An arginine on one of the target's helices stood out at this site: both chains of the starting antibody converged on it, offering hydrophobic side chains to its stem and an aspartate to its charged tip. The target was a carboxymuconolactone decarboxylase family protein from Actinomycetes, and the binder was an antibody Fv. All structures and binding outcomes here were computed, and none was measured.

Target: MPFGGSLARRESELVILTVATERRCEYEREHHRLLGRRAGLTPAEIEGILADETVASLSPREQVLRESARVLVRTKDLDDVQWAALRRMTTEREAIELLLLVGHYDVLATTLTTLRLEPDKHR

Starting design: VH: EVQLVESGGGLVQPDGSLRLSCAVSGYVSVNGGNWNWIRQTPGKGLEWVASVPGGDFSSYNPSVKGRITISRDGSKNTFYLQMNSLRAEDTAVYYCAKLSARGIDIFFDVWGQGTLVTVSS VL: DIQLTQSPSSLSASVGDRVTITCRASKSLSGEKFSDLNWYQQKPGRAPKLLIYAASKLQSGVPSRFSGSGSGTHFTLTISSLQPEDFATYYCQQLLLYPYTFGQGTKVEIK

The predicted pose of the binder on its target:
């Protein structure tokens, strides 16, 4: 994201961690563990997201952002009901920003996985 | 237009298993929709049982969690309810239903005719 | 879980009467842009049929004598002039939170 979007940094990091979890990308998971903490996610929230578990402390808006990211990575789309759920909690600009953010980190996960890049390791 | 037809109901013994089917017609594919099972007990109201949306992130009523699985098969344009460890309280008419959206509003606009499941005591 | 309580549980009325059914939710079903309360009609031996969605919007093909109103925790379904084909049980239903829940139903009988 070349400029700050309308999504908060906490929300962007929530989405990135969700993509990293869905893609099982260790580089993104490890890198964004620290960045998530700096953006205001608690250790419990981060570990719950990375473990693909229910995280009750997330707000309704954050739950929808997380679910939308999971669906987008898995299916590359949102059905009409899933889109409705997202649009109830976001502006059009925020929804587009979410699509671009998920797409960006999905591509990055493909790149890192294909190149066999891992934290503190050789290929 | 969109039509849903349940099948597979019948009499089953306690602790038995049964698989319900919902055949979908007039819709492109079950892979892209939000498909649900809703049951109705004799003399009682309606109870939502399970949902499978796009992405297969299924949700279940806590009353049936661990014993029931919703799934779909795009090649047959059909979705299913697998019921295991059946109990007397599972006796009901089971409806399949489609959850749809119009803008940001959501609703069950298409229902099947229902299929009766009876768990003998 | 969100509980929905309908009033009355049953009623008898004559053709031409105005009928009002209420639904009370244990939590608000409304946000800034939406109300997640729907109304369904069910005749004996048949599946439910959608009448009203988003508290007040009439489903396509449903007669205009049906109307819905309300927000938050209090909603009503009104039939302005009861017809013989309106003999049925009516359910409110919420889609805000899992598990999705229905009211217990209101049986409308014609005298």
């Amino acid at each position: 994201m070349p400029f700050g979007g309308s999504l908060a940094r906490r929300e962007s990091e929530l989405v990135i961690l969700t993509v990293a979890t869905e893609r099982r990308c260790e580089y993104e998971r490890e890198h964004h563990r620290l960045l998530g903490r700096r953006a205001g996610l608690t250790p419990a929230e981060i570990e719950g997201i990375l473990a693909d578990e229910t995280v009750a402390s997330l707000s309704p808006r954050e739950q929808v952002l997380r679910e939308s990211a999971r669906v987008l990575v898995r299916t590359k789309d949102l059905d009409d009901v899933q889109w409705a759920a997202l649009r109830r909690m976001t502006t059009e600009r925020e929804a587009i920003e979410l699509l671009l953010l998920v797409g960006h980190y999905d591509v990055l996960a493909t790149t890192l996985t294909t190149l066999r890049l891992e934290p503190d390791k050789h290929r | 237009e969109v039509q849903l037809v349940e099948s597979g109901g019948g009499l089953v013994q306690p602790d038995g298993s049964l698989r319900l089917s919902c055949a979908v017609s007039g819709y492109v594919s079950v892979n892209g929709g939000n498909w649900n099972w809703i049951r109705q007990t004799p003399g009682k109201g309606l109870e939502w049982v399970a949902s499978v949306p796009g992405g297969d992130f299924s949700s279940y009523n806590p009353s049936v969690k661990g014993r029931i699985t919703i799934s779909r098969d795009g090649s047959k344009n059909t979705f299913y309810l697998q019921m295991n460890s059946l109990r007397a309280e599972d006796t009901a008419v089971y409806y399949c239903a489609k959850l749809s959206a119009r803008g940001i509003d959501i609703f069950f606009d298409v229902w099947g005719q229902g299929t009766l499941v009876t768990v003998s005591s | 879980d969100i509980q929905l309580t309908q009033s009355p549980s049953s009623l008898s009325a004559s053709v031409g009467d105005r009928v009002t059914i209420t639904c009370r939710a244990s939590k608000s079903l409304s946000g800034e842009k939406f109300s997640d309360l729907n109304w369904y009609q069910q005749k004996p031996g048949r599946a439910p049929k959608l009448l009203i969605y988003a508290a007040s919007k009439l489903q396509s093909g449903v007669p205009s004598r049906f109307s819905g109103s309300g927000s938050g925790t209090h909603f009503t379904l009104t039939i302005s002039s009861l017809q013989p084909e309106d003999f049925a049980t009516y359910y409110c239903q919420q889609l805000l939170l899992y598990p999705y829940t229905f009211g217990q139903g209101t049986k409308v009988e014609i005298k």

Binder residues carry H: or L: for the heavy or light chain, and target residues have no prefix. Numbering runs sequentially along each chain and follows no antibody scheme.

That arginine, R88, lay against H:I104 and L:F34 and formed a salt bridge with L:D36. Nearby, H:L99, H:A101 and H:I106 of CDR-H3 gathered around V81, while CDR-H2 reached R70, V71 and R74. Each candidate was built on the best design so far, initially this one.

The first candidate was H:A101K, at the CDR-H3 alanine that rested against D80 and V81. The variant was predicted to bind far less strongly and was dropped. It could not be placed on the target with confidence, so its contacts were unknown. A lysine beside the acidic D80 might look attractive, but a space that suited a methyl group probably had no room for a long, charged chain.

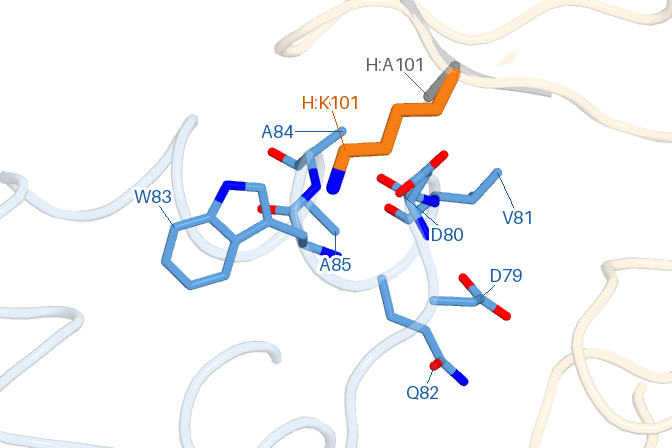
H:A101K is overlaid on the earlier pose, with the old side chain gray, the new one orange and target residues, including D80 and V81, blue. Each close-up shows one of several predicted models, with close polar atoms joined by dashes; only those that persist from model to model count as bonds in the text.

Next came H:F57R+L:D36R. The CDR-H2 phenylalanine had lain across R70, V71 and R74, and the CDR-L1 aspartate had paired with R88. Judged against the starting design, the swaps conferred greatly diminished predicted binding and were discarded. Again no reliable pose emerged. Both put positive charge where target arginines had been the partners, so repulsion was a likely cause, though neither swap could be blamed alone.

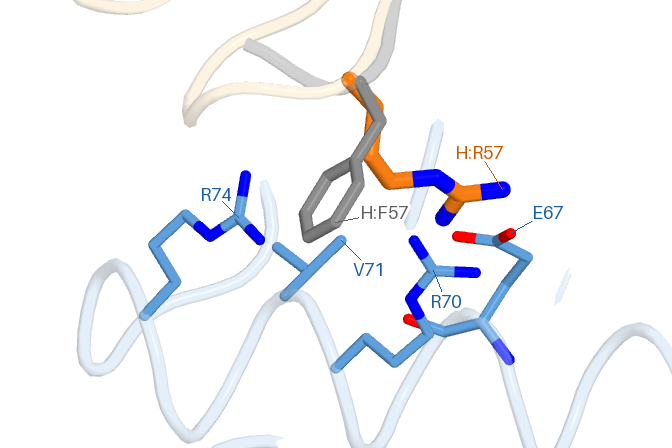
H:F57R is overlaid on the earlier pose beside E67, R70, V71 and R74.

H:F57I exchanged the same ring over R70, V71 and R74 for a branched aliphatic group. The computed outcome was no real change in binding, and phenylalanine stayed. Isoleucine touched the same residues, which suggested that aromaticity was not essential here. Arginine has a hydrocarbon stem beneath its charge, and either kind of nonpolar group can lean on it.

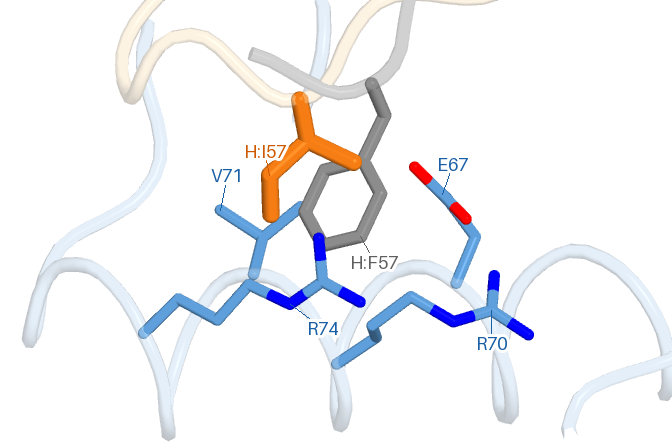
H:F57I is shown with E67, R70, V71 and R74.

L:Y98K altered a CDR-L3 tyrosine that had no consistent contact with the target. The variant's modelled grip tightened, and it became the best design so far. The lysine found no consistent partner either. Elsewhere, H:F57 gained contact with E67, and L:K33 no longer sat close to the like charge of R87. A small shift in pose may have helped, but the lysine's own contacts did not explain the gain.

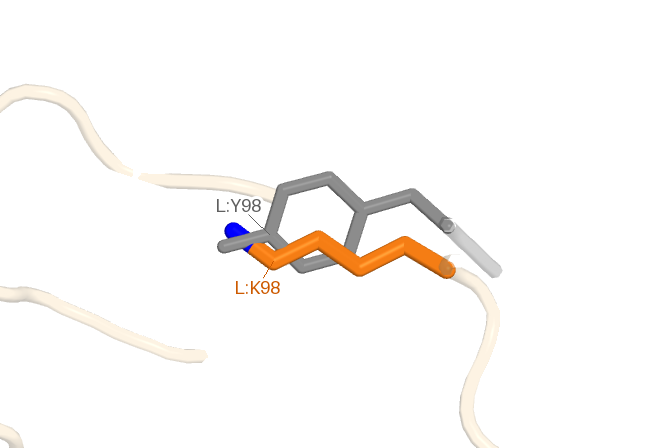
L:Y98K is shown with no target residue near enough to draw.

In CDR-H1, H:N34M replaced an asparagine that only grazed D79 and V81. Predicted binding was worse than that of the best design so far, so asparagine was retained. Methionine settled against V81, but the backbone hydrogen bond from H:G54 to D79 disappeared, as did the contact between H:F57 and E67. The longer side chain may have won its place by nudging CDR-H2 aside.

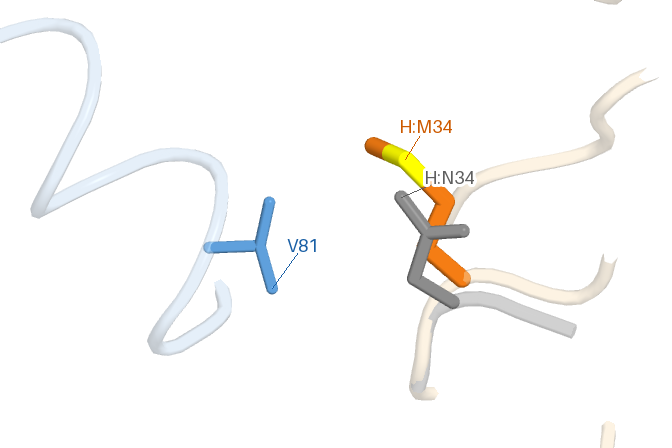
H:N34M is shown beside V81.

H:F57G removed the side chain that now spanned E67, R70, V71 and R74. The variant was expected to bind about as strongly and was not carried forward. Glycine made no lasting contact, and the contacts did not explain why losing the ring cost so little. At this stage, the position apparently contributed less than its footprint suggested.

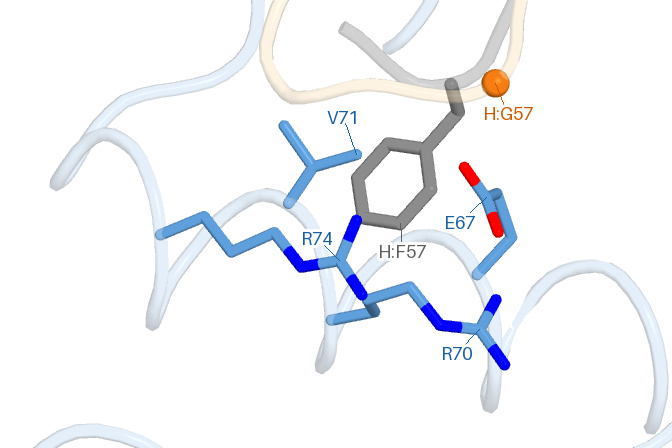
H:F57G is shown with E67, R70, V71 and R74.

L:F34W enlarged the CDR-L1 ring that leaned on R88. Judged against the best design so far, it conferred no appreciable change in predicted binding and was set aside. Tryptophan also lay against R88. Aromatic rings are good partners for arginine, and the smaller one probably already supplied what was useful.

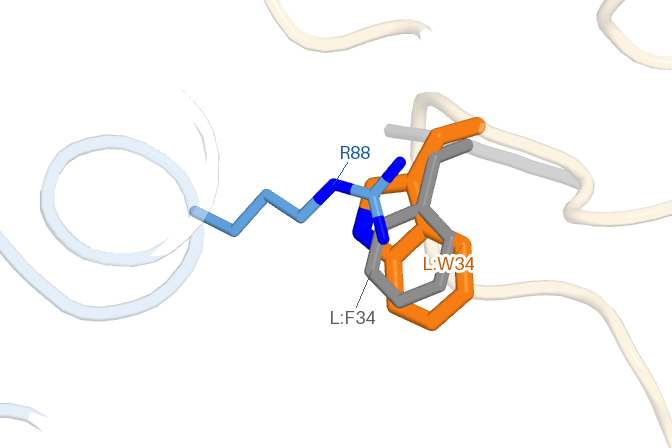
L:F34W is shown next to R88.

H:P53Y replaced a CDR-H2 proline that just brushed D79 and Q82. The outcome was a predicted gain in binding, and the swap joined L:Y98K in the best design so far. Tyrosine lay against E67 and hydrogen-bonded to it, while H:I106 gained contact with A84 and A85. There were apparent costs: H:G54 lost its backbone hydrogen bonds to D79 and Q82, H:F57 left E67, and L:K33 again approached the charge of R87. The tyrosine's hold on E67 plausibly outweighed these, although removing a rigid proline may also have let the loop resettle.

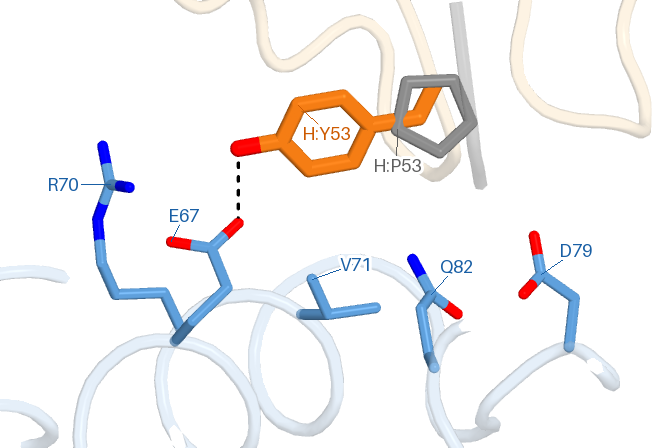
H:P53Y is shown among E67, R70, V71, D79 and Q82.

H:G33T added a side chain to a CDR-H1 glycine in marginal contact with D79. The modelled grip neither tightened nor loosened, and glycine remained. Threonine only skimmed D79 and V81, so it seemed to fit without engaging the target enough to matter.

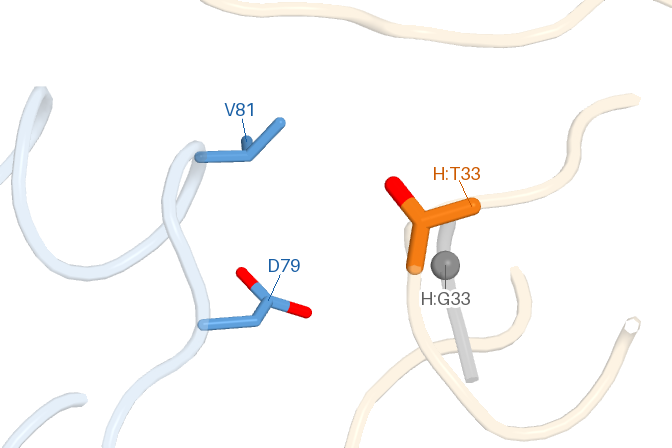
H:G33T is shown near D79 and V81.

H:F57W put a larger ring where phenylalanine now touched E22, R70, V71 and R74. Computed binding was far worse than that of the best design so far, and the swap was rejected. Tryptophan kept only R70. Although H:I104 gained a backbone hydrogen bond to R88, H:I106 came away from A84 and A85, and L:K33 from R88. Such distant changes suggested that the bulky indole disturbed how the whole Fv sat.

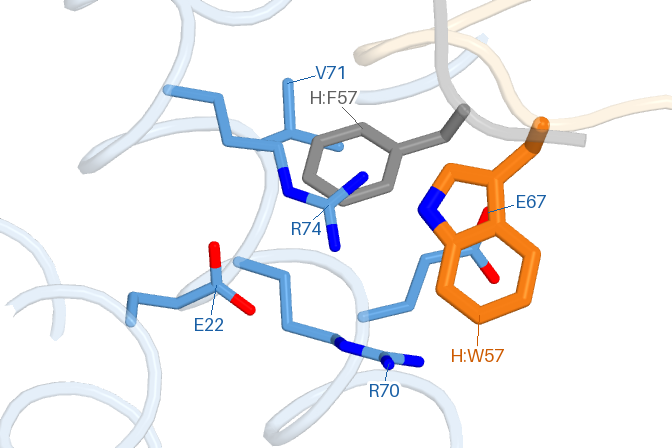
H:F57W is shown with E22, E67, R70, V71 and R74.

H:G55Q changed a CDR-H2 glycine whose backbone was hydrogen-bonded to R74. The variant was predicted to bind less strongly and was dropped. Glutamine touched T75, but the bond to R74 was gone. Glycine can adopt backbone angles that strain other residues, and the loop may have needed that freedom to reach R74.

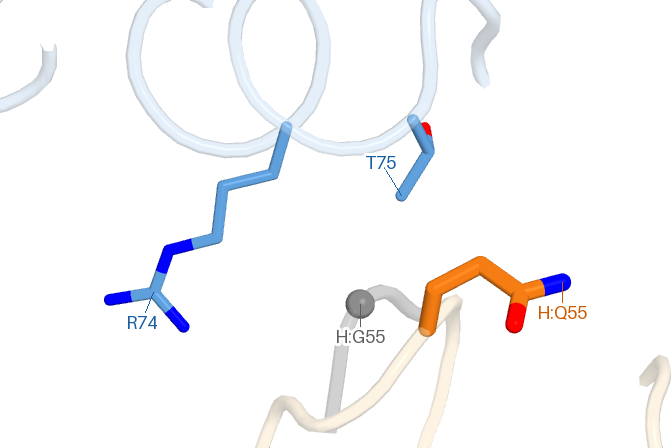
H:G55Q is shown beside R74 and T75.

H:G55I placed a hydrophobic side chain on that same backbone partner of R74. Against the best design so far, it conferred diminished predicted binding, and glycine stayed. Isoleucine likewise traded the R74 bond for contact with T75. When polar and nonpolar replacements fail alike, the likelier cause is the loss of glycine's smallness or flexibility.

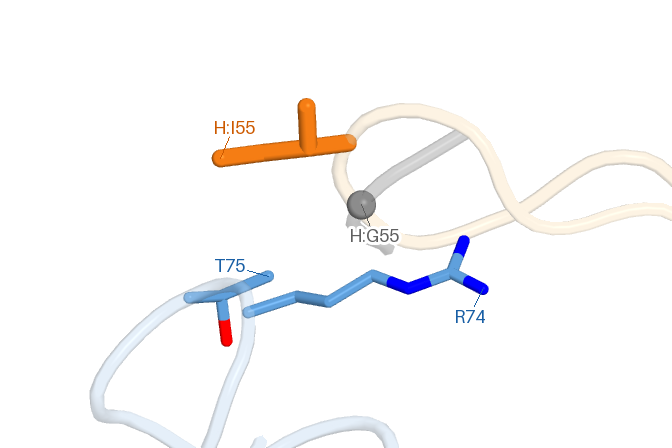
H:G55I is shown beside R74 and T75.

H:S58A+H:I106L combined a swap at a CDR-H2 serine lacking any stable target contact with one at the CDR-H3 isoleucine on V81, A84 and A85. The computed outcome was a gain in binding, and both swaps were carried forward. Alanine still had no regular partner, while leucine kept V81 and exchanged A84 and A85 for R88. Leucine branches farther from the backbone, which may have helped it bridge V81 and R88. An indirect effect of alanine on its loop was also possible, since neither swap was tried alone.

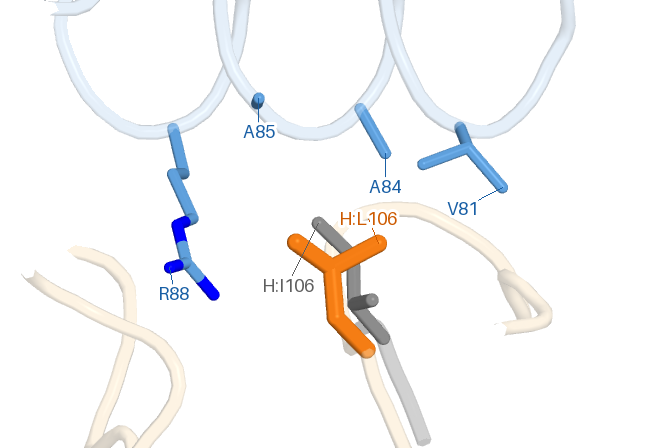
H:I106L is shown with V81, A84, A85 and R88.

H:F57Q substituted a polar amide for the ring on E22, R70, V71 and R74. The variant's predicted grip loosened, and it was discarded. Glutamine lay against R70 and hydrogen-bonded to it and to the backbone of E67, and L:K98 gained a salt bridge with E67. However, contact with E22, V71 and R74 vanished, along with the hydrogen bond from H:Y53 to E67. New polar interactions must pay for displacing water, and these probably could not cover the losses.

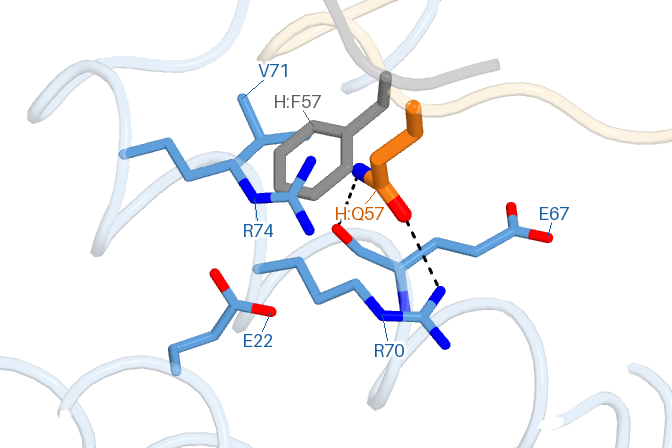
H:F57Q is shown with E22, E67, R70, V71 and R74.

H:Y53K put a positive charge in place of the tyrosine that rested on E67 and hydrogen-bonded to it. Modelled binding was far worse than that of the best design so far, so tyrosine was kept. Lysine did form a salt bridge with E67, but it lacked the ring's packing. A flexible charge was apparently a poor substitute for a broad, rigid surface tipped with a hydroxyl.

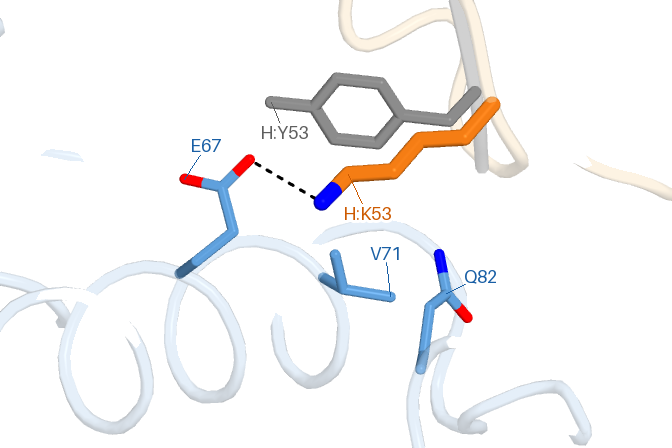
H:Y53K is shown with E67, V71 and Q82.

H:G32S changed a CDR-H1 glycine that made no persistent contact with the target. The variant was expected to bind about as strongly and was not adopted. Serine made none either, consistent with a position outside the working interface.

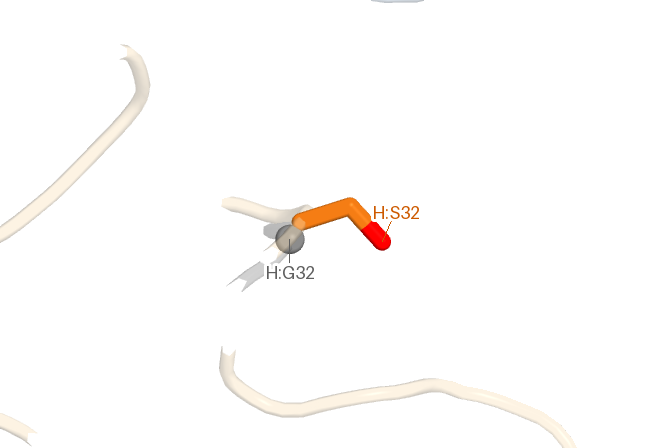
H:G32S is shown with no target residue close enough to include.

H:G54I+L:K98Y enlarged a CDR-H2 glycine that lightly touched V71, T75 and Q82, and restored tyrosine in place of a lysine with no regular target partner. Judged against the best design so far, the pair conferred no real change in predicted binding and was left behind. Isoleucine nestled against V71, T75, L78, D79 and Q82, while tyrosine stayed unengaged. The added packing may have offset the reversal of an earlier helpful swap, or both changes may have been neutral here; this candidate could not tell those readings apart.

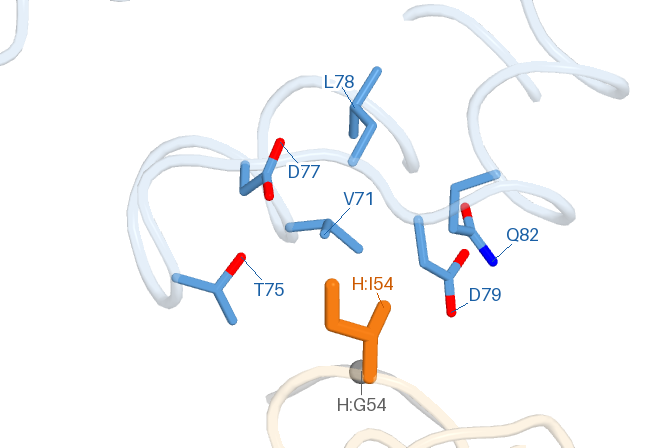
H:G54I is shown among V71, T75, L78, D79 and Q82.

The best design overall carried H:P53Y+H:S58A+H:I106L+L:Y98K. It was predicted to bind far better than the start, with a confidently modelled interface.

Final design: VH: EVQLVESGGGLVQPDGSLRLSCAVSGYVSVNGGNWNWIRQTPGKGLEWVASVYGGDFASYNPSVKGRITISRDGSKNTFYLQMNSLRAEDTAVYYCAKLSARGIDLFFDVWGQGTLVTVSS VL: DIQLTQSPSSLSASVGDRVTITCRASKSLSGEKFSDLNWYQQKPGRAPKLLIYAASKLQSGVPSRFSGSGSGTHFTLTISSLQPEDFATYYCQQLLLKPYTFGQGTKVEIK

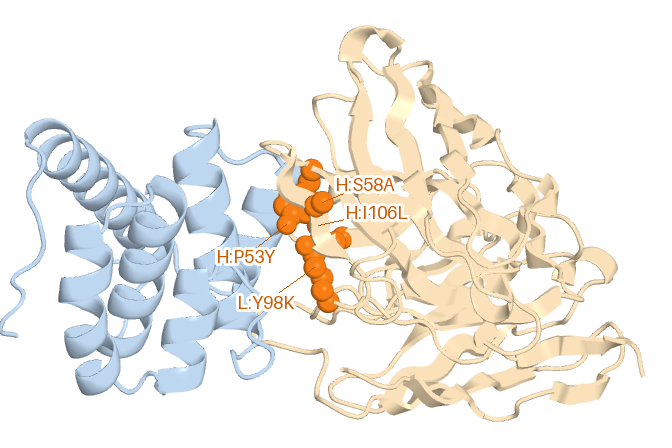
The whole final complex is shown with the target pale blue, the binder pale orange and the side chains that differ from the start as orange spheres.

Taken together, the predictions favored a binder that held V81, R88 and the helix face from E67 to R74. V81 was met by aliphatic side chains at H:99 and H:106 and a small one at H:101. R88 was surrounded by the nonpolar H:I104 and H:L106, an aromatic ring at L:34 and the acidic L:D36, with a backbone hydrogen bond from L:L95. L:K33 also bonded to the backbone of R87 and T90, and L:L96 and L:L97 covered P60, though those positions were never varied. Along the helix face, the predictions favored tyrosine at H:53 for E67, glycine at H:55 for R74 and phenylalanine at H:57, where isoleucine and glycine had been tolerated before H:Y53 arrived. Lysine at L:98 was favored without a clear structural reason.

The changes to avoid, by these predictions, were lysine at H:101 or H:53, arginines together at H:57 and L:36, tryptophan or glutamine at H:57, methionine at H:34, and added side chains at H:55. A new salt bridge or hydrogen bond was no guarantee of better predicted binding when the swap gave up packing to make it.